The target is an S-protein homolog from Brassicaceae, possibly a single domain of it: MNNLFIFLILFSLCIEHTIGGEIKLVLVNELHNKVLAIRCKSKNDNLGDHDLRVGQSKRFEFSDNVWKTTLFWCNMWQAPSYRVHQRFDAYRSKWKRHLDPTYFWIAREDGVYFREDELYGYKPPVKRYDWNHTAP

The starting binder is a nanobody of 118 residues: QVQLVESGGGLVQPGGSLRLSCVDSRSSISTKAANWYRQAPGKERELVAALLPSGIILYADSVKGRFTISRDNAKNTVYLQMRDLKPEDTAVYYCNLFNYETASPEPWGQGTQVTVSS

Backbone model:
Amino acid sequence: MNNLFIFLILFSLCIEHTIGGEIKLVLVNELHNKVLAIRCKSKNDNLGDHDLRVGQSKRFEFSDNVWKTTLFWCNMWQAPSYRVHQRFDAYRSKWKRHLDPTYFWIAREDGVYFREDELYGYKPPVKRYDWNHTAP
Amino acid sequence: QVQLVESGGGLVQPGGSLRLSCVDSRSSISTKAANWYRQAPGKERELVAALLPSGIILYADSVKGRFTISRDNAKNTVYLQMRDLKPEDTAVYYCNLFNYETASPEPWGQGTQVTVSS
């Protein structure tokens, strides 16, 4: 194996490391006794439908587009009735303050909470939304 | 507009069994949450069982171990197998679907009567 091939392998590993510096979006079910159904999308990506039992979370990883115009929005439903729900912007490129941020969206009984991991410590989650209720 | 059609109800003695069916002719049930509800006279409609697209199954405490929810995607049908039926299971049973694609519930069907009496 020649030196050029070794450099290509090392360069490929460096590229994979740099690509791994990506945004993490975490949705968490902190409800007492309901399943949290979630769907997150962007213009070009559907992150799929997921059902989270109490205490479970789902992590998504992605990168900004080169134009810094990425938007992911999420729906949350409290299953099995699906009458209690919220839709919200879960990530926008203009929110990014540092490399490799993690954004948490947390379903609680009284609403949807948000926190971002800090480089310098923990900030408690802050309620951003009340739940919406659809008629029966 | 196409409605859900529940069937399989009837009169049965305590300890008996019934299998309820719910058919949706409009679209695939594989991407929908499927719920069975029941409503006894003078009472509010209550959840009995739920089957989520992920495969999560939920039961009301009063029916655990006696009722089984399932689906057959090829027949586009949701089932509720009821065993060891009791007088307190007497109600109209309704199937209801939640469509993840449209983020909306589907219209209620007519329901099917289950009567458990000695």

The site combines strand residues of the target (Val35, Ala37, Arg39, Asp49, Asp51, Trp77 and Ala79) with loop residues (Arg53, Pro80, Ser81 and Tyr82). The nanobody's CDR2 lies over Val35, Asp51 and Pro80, its CDR1 meets Pro80 and Tyr82, and its CDR3 extends from Trp77 and Tyr82 to the charged strand residues. Numbering is sequential along each chain and follows no antibody scheme. None of these binders has been made or assayed; all structures and binding effects are predictions. Each round applies one change to the parent, the best design so far.

Round 1 makes the change Leu58Gly in CDR2, and predicted binding is greatly reduced. In the parent, the leucine rests against the target's Val35 and Pro80, a nonpolar side chain on a nonpolar surface. Glycine has no side chain to cover that surface, and the variant cannot be placed on the target with confidence. Lost packing is a likely cause, perhaps compounded by a more flexible backbone.

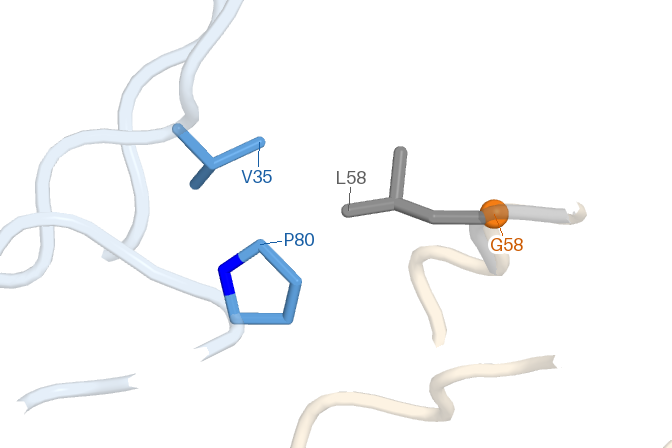
Leu58Gly near target Val35 and Pro80, with the variant laid onto the parent's pose, the old side chain in gray, the new residue in orange and the target's residues in blue. Only one of the repeated predictions is pictured each time, with dashes for its possible hydrogen bonds; the discussion ignores those that don't recur across predictions.

Round 2 tries Leu52Glu, also in CDR2, and sharply reduces predicted binding. Leu52 lies against Val35, Asp51 and Ala79 of the target. Glutamate would bring a carboxylate into partly nonpolar surroundings, next to another negative charge. No reliable pose emerges, so the cost of shedding water and the repulsion from Asp51 are inferences from the parent's structure.

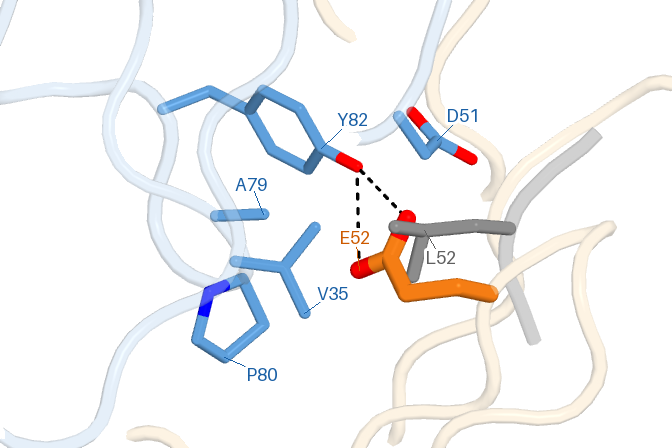
Leu52Glu among target Val35, Asp51, Ala79, Pro80 and Tyr82.

With Tyr100Glu in CDR3, the change in round 3, predicted binding is much reduced. The tyrosine packs against target Ala37, Asp49 and Tyr82, hydrogen-bonds to Asp51 and Tyr82, and has a backbone hydrogen bond with Arg39. Glutamate keeps none of this and sets its negative charge close to Asp49. Binder Ser54 also loses its backbone hydrogen bond with target Asp51. New packing of binder Leu52 and Pro105, on target Pro80 and Arg83 respectively, evidently does not compensate.

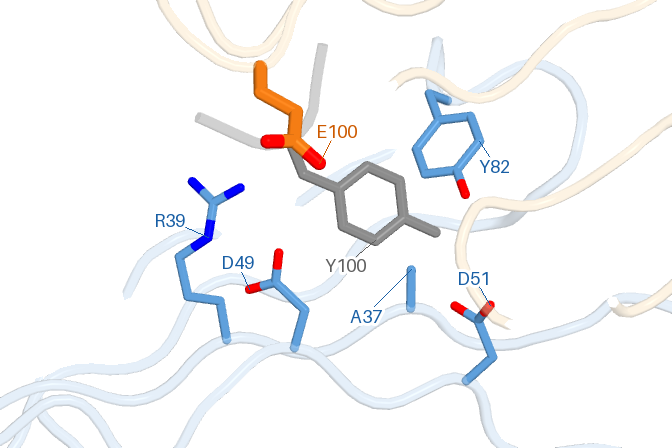
Tyr100Glu with target Ala37, Arg39, Asp49, Asp51 and Tyr82.

Round 4 introduces Ile56Tyr in CDR2. The result is a large reduction in predicted binding. The compact, branched isoleucine sits against the target's Val35 and Arg53, whereas the tyrosine variant has no dependable binding geometry. A long, rigid ring may be unable to fill the same space without displacing the loop.

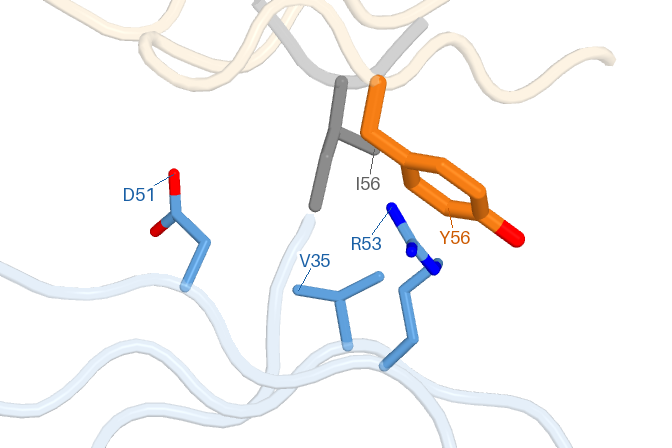
Ile56Tyr beside target Val35, Asp51 and Arg53.

In round 5, Leu52Tyr leaves predicted binding greatly reduced. The leucine's fit against target Val35, Asp51 and Ala79 gives way to an uncertain pose. Since tyrosine is neutral, charge alone cannot account for the sensitivity of this CDR2 position. Together with the glutamate variant, it suggests a space suited to an aliphatic side chain of about leucine's size.

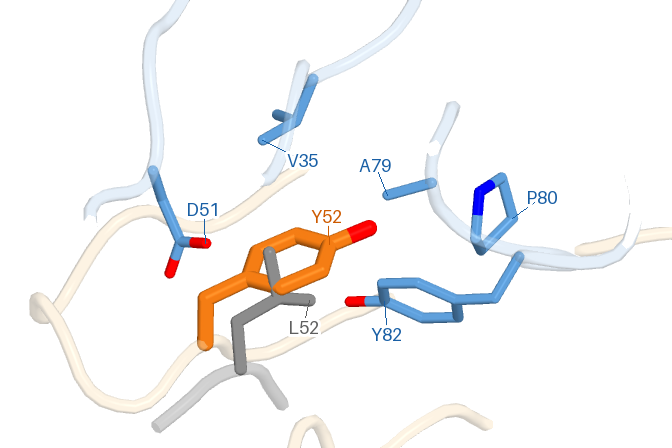
Leu52Tyr among target Val35, Asp51, Ala79, Pro80 and Tyr82.

Round 6 shortens a CDR3 side chain with Glu101Asp, and predicted binding is reduced. The glutamate only grazes target Arg39, while the aspartate forms a salt bridge with it. That looks like a gain, so the contacts do not explain the outcome. In general, an exposed salt bridge can be worth little, because water already solvates both partners well.

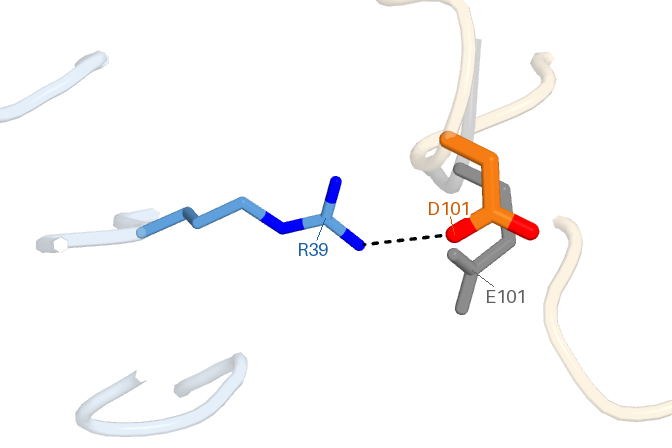
Glu101Asp next to target Arg39.

Round 7 enlarges the CDR3 ring through Tyr100Trp, which reduces predicted binding. Tryptophan packs broadly, against target Ala37, Arg39, Asp49, Trp77 and Tyr82, but lacks the tyrosine's hydrogen bonds. The effects spread along the binder: Leu52 trades target Asp51 for Pro80, Ser54 loses its backbone bond with Asp51, and Phe98 comes away from Trp77. A larger aromatic group seems to preserve coverage while sacrificing polar pairing and unsettling its neighbors. The starting design is still the parent.

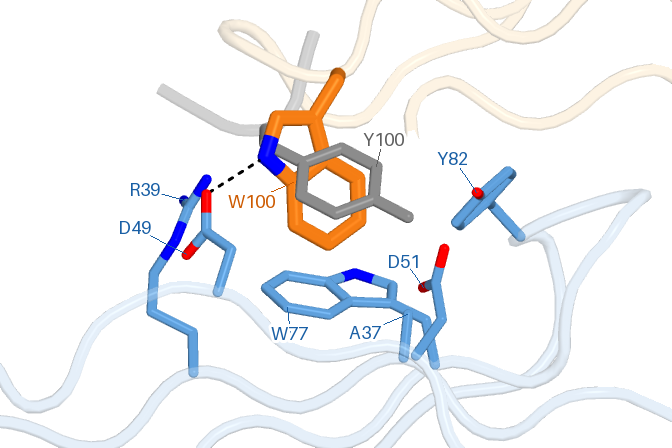
Tyr100Trp with target Ala37, Arg39, Asp49, Asp51, Trp77 and Tyr82.

Round 8 makes the change Ser104Arg in CDR3, and predicted binding is improved. Neither serine nor arginine keeps a lasting contact with the target, although binder Tyr100 gains packing against target Asp51. The effect is presumably indirect. Arginine may alter the loop's preferred shape, or its charge may complement the target's Asp49 and Asp51 from a distance. This variant becomes the parent.

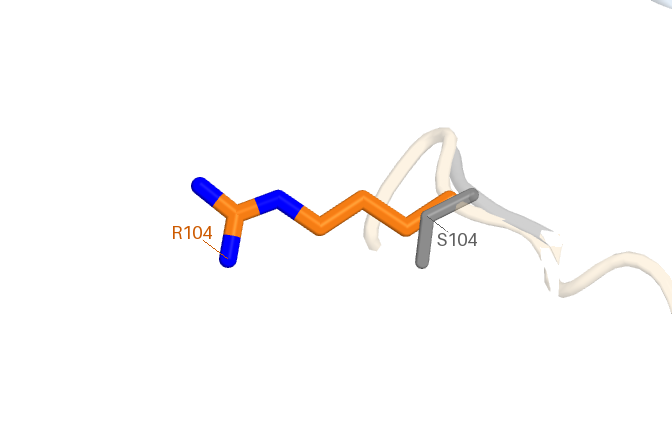
Ser104Arg, with no target residue near enough to be drawn.

Round 9 places Leu58Arg in CDR2, with a steep reduction in predicted binding. In the current parent, Leu58 leans on target Pro80; with arginine there, the complex has no well-defined arrangement. Glycine removes the side chain and arginine makes it long and charged, yet the outcomes are alike. The simplest reading is that both forfeit a close nonpolar fit to the proline ring.

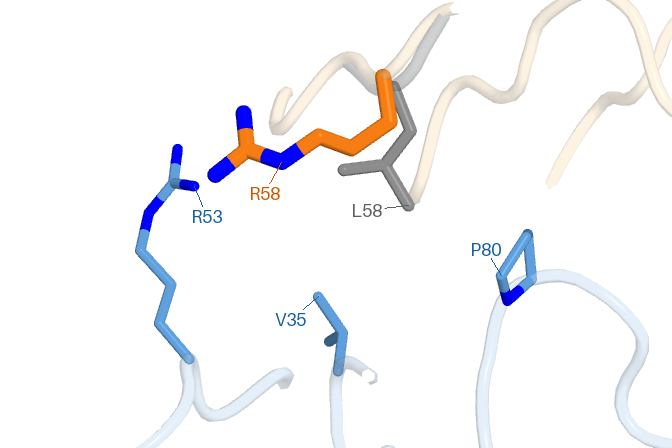
Leu58Arg, laid onto the parent's pose, near target Val35, Arg53 and Pro80.

Leu52Pro follows in round 10, and predicted binding is heavily reduced. The parent's packing on target Val35, Asp51 and Ala79 is again replaced by a pose that cannot be trusted. Proline is nonpolar, but it has less reach than leucine, restricts the backbone and lacks an amide hydrogen. It may both underfill the space and distort CDR2.

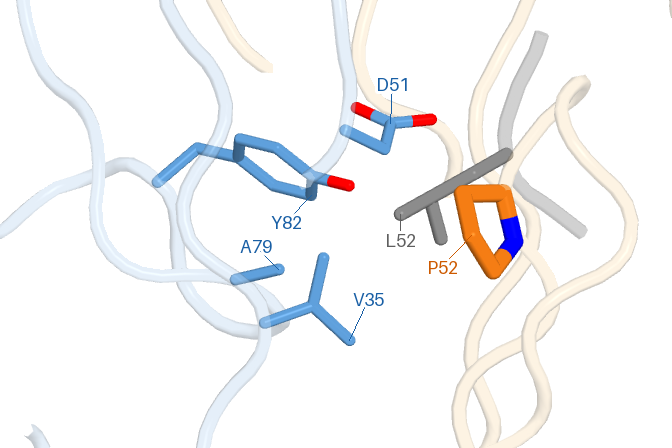
Leu52Pro among target Val35, Asp51, Ala79 and Tyr82.

In round 11 the change is Ala103Ile, in CDR3. Predicted binding is greatly reduced. The alanine's methyl group rests on target Trp77, and the isoleucine variant finds no convincing placement. Although a larger hydrophobic group could in principle cover more of the indole ring, the loop probably approaches too closely to accommodate a branched side chain.

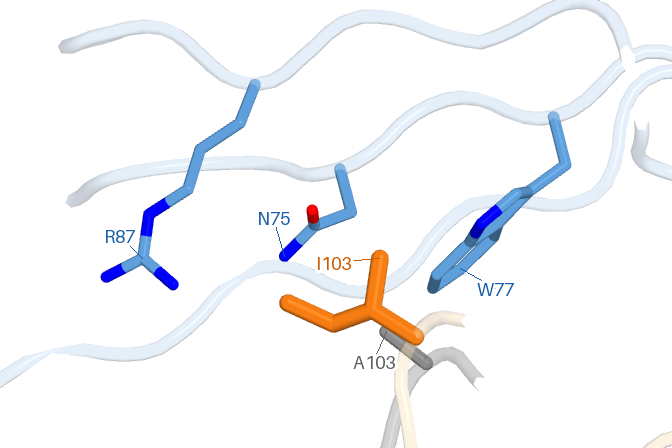
Ala103Ile beside target Asn75, Trp77 and Arg87.

Round 12 brings Tyr100Leu and a large reduction in predicted binding. In this parent, the tyrosine lies against target Ala37, Asp49, Asp51, Trp77 and Tyr82 and hydrogen-bonds to Asp51 and Tyr82. Leucine packs only on Trp77 and Tyr82, with a backbone hydrogen bond to Arg39. Elsewhere in the binder, Ser54 loses its backbone bond with target Asp51, Leu52 picks up Pro80, and Glu101 exchanges packing on Arg39 for a salt bridge. Leucine appears to serve the aromatic side of this patch while leaving the acidic side unmatched.

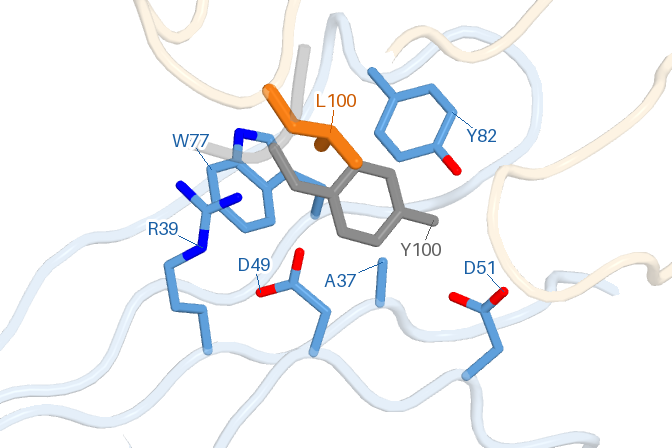
Tyr100Leu with target Ala37, Arg39, Asp49, Asp51, Trp77 and Tyr82.

Tyr100His, in round 13, strongly reduces predicted binding. Of the tyrosine's partners on the target, histidine retains only Trp77. Binder Ala103 loses its own contact with Trp77, and binder Glu101 again switches to a salt bridge with Arg39. Histidine is aromatic and can form hydrogen bonds, but it is probably too short to span the patch as a phenol ring does.

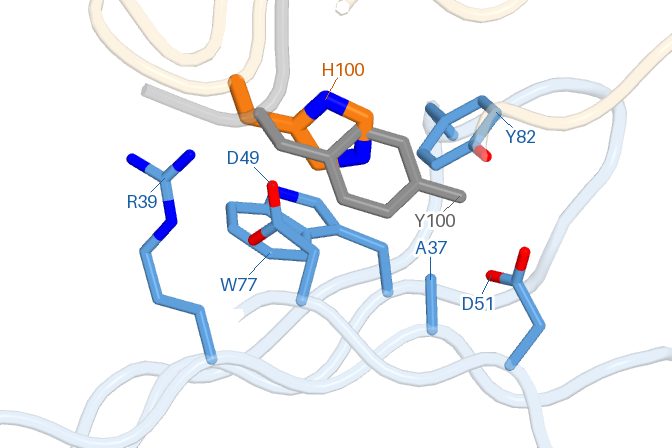
Tyr100His with target Ala37, Arg39, Asp49, Asp51, Trp77 and Tyr82.

Round 14 introduces Glu106Ser in CDR3, which improves predicted binding. The position has no persistent contact with the target before or after, but over in CDR2, Leu58 regains its packing on target Val35. Removing a negative charge may ease the approach to the target's aspartates, which would agree with Ser104Arg, though the contacts establish no mechanism. The new parent carries both changes.

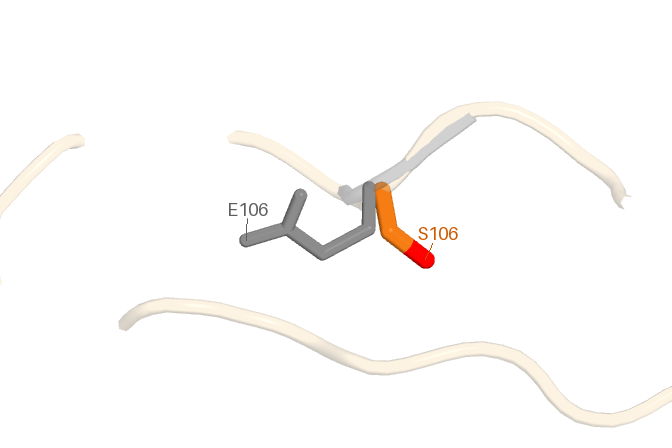
Glu106Ser, with no target residue close enough to appear.

With Phe98Lys in CDR3, round 15 sees predicted binding greatly reduced. Phenylalanine nestles against the target's Trp77 and Tyr82, whereas lysine merely brushes Pro80, Ser81 and Tyr82, and the nanobody shifts on the site. Binder Ala33 and Asn35 gain packing on target Pro80. Binder Tyr100 gains a hydrogen bond to Arg39 but leaves Ala37 and Asp49, and Ser54 loses its backbone bond with Asp51. The phenyl ring likely helps hold the interface in register, as a flexible, charged chain cannot.

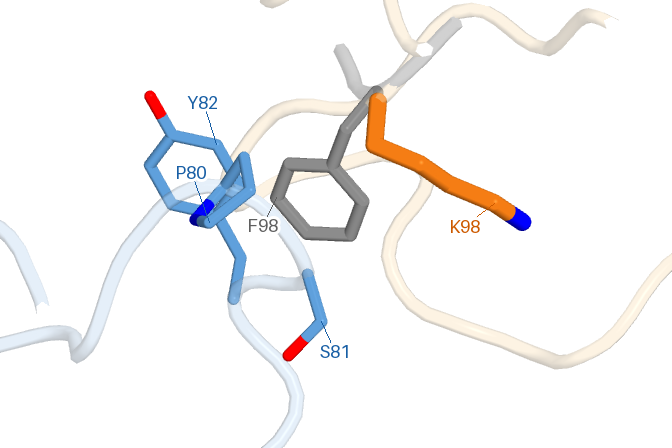
Phe98Lys near target Pro80, Ser81 and Tyr82, with the parent laid onto the variant's pose.

Round 16 tries Asn35Ser in CDR1, and predicted binding is essentially unchanged. The asparagine hydrogen-bonds to the backbone of target Pro80, while the shorter serine makes no consistent contact. Binder Tyr100 also loses its packing on target Asp51. Neither interaction seems to add much, perhaps because water can take the place of these polar partners. The parent is retained, with Asn35.

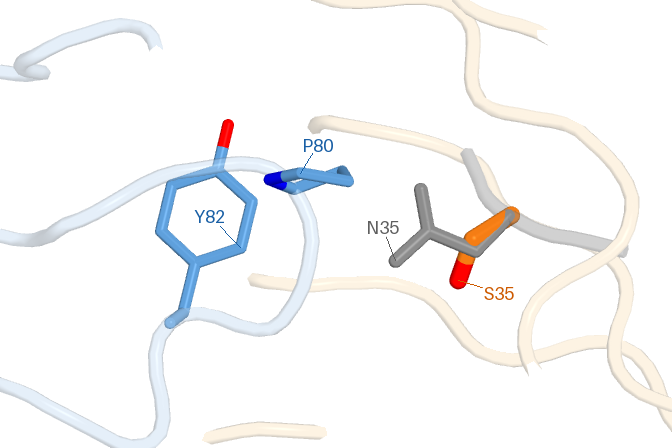
Asn35Ser beside target Pro80 and Tyr82.

The best design is that of round 14, carrying Ser104Arg and Glu106Ser. Its predicted binding is greatly improved over the start, and its interface is modelled with confidence.

Its sequence is: QVQLVESGGGLVQPGGSLRLSCVDSRSSISTKAANWYRQAPGKERELVAALLPSGIILYADSVKGRFTISRDNAKNTVYLQMRDLKPEDTAVYYCNLFNYETARPSPWGQGTQVTVSS

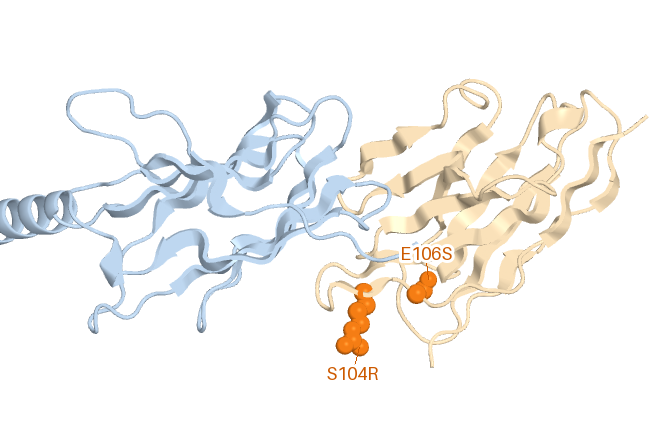
The whole final complex, with the target in pale blue, the binder in pale orange and the side chains from Ser104Arg and Glu106Ser as orange spheres.

Against this target, the predictions favor a binder with closely fitted aliphatic side chains in CDR2 and aromatic ones in CDR3. Binder Leu52, Ile56 and Leu58 cover the nonpolar surface formed by target Val35, Ala79 and Pro80, while Ser54, never itself changed, hydrogen-bonds to target Asp51. In CDR3, the preference is for phenylalanine at 98 against target Trp77 and Tyr82, a small residue at 103 against Trp77, and tyrosine at 100, which alone among the residues tried combines broad packing with hydrogen bonds to Asp51 and Tyr82. Glutamate is preferred to aspartate at binder position 101, and position 35 accepts either asparagine or serine.

The predictions argue against glutamate at binder positions 52 and 100, near the target's aspartates, and against positive charge at the packing positions 58 and 98. They also disfavor extra bulk at 52, 56, 100 and 103, shorter side chains at 100, proline at 52 and glycine at 58. A new salt bridge to target Arg39 is no assurance of better predicted binding. The computed gains come from leaving the contact residues intact and changing CDR3 positions 104 and 106, off the interface, in both cases toward a more positive net charge.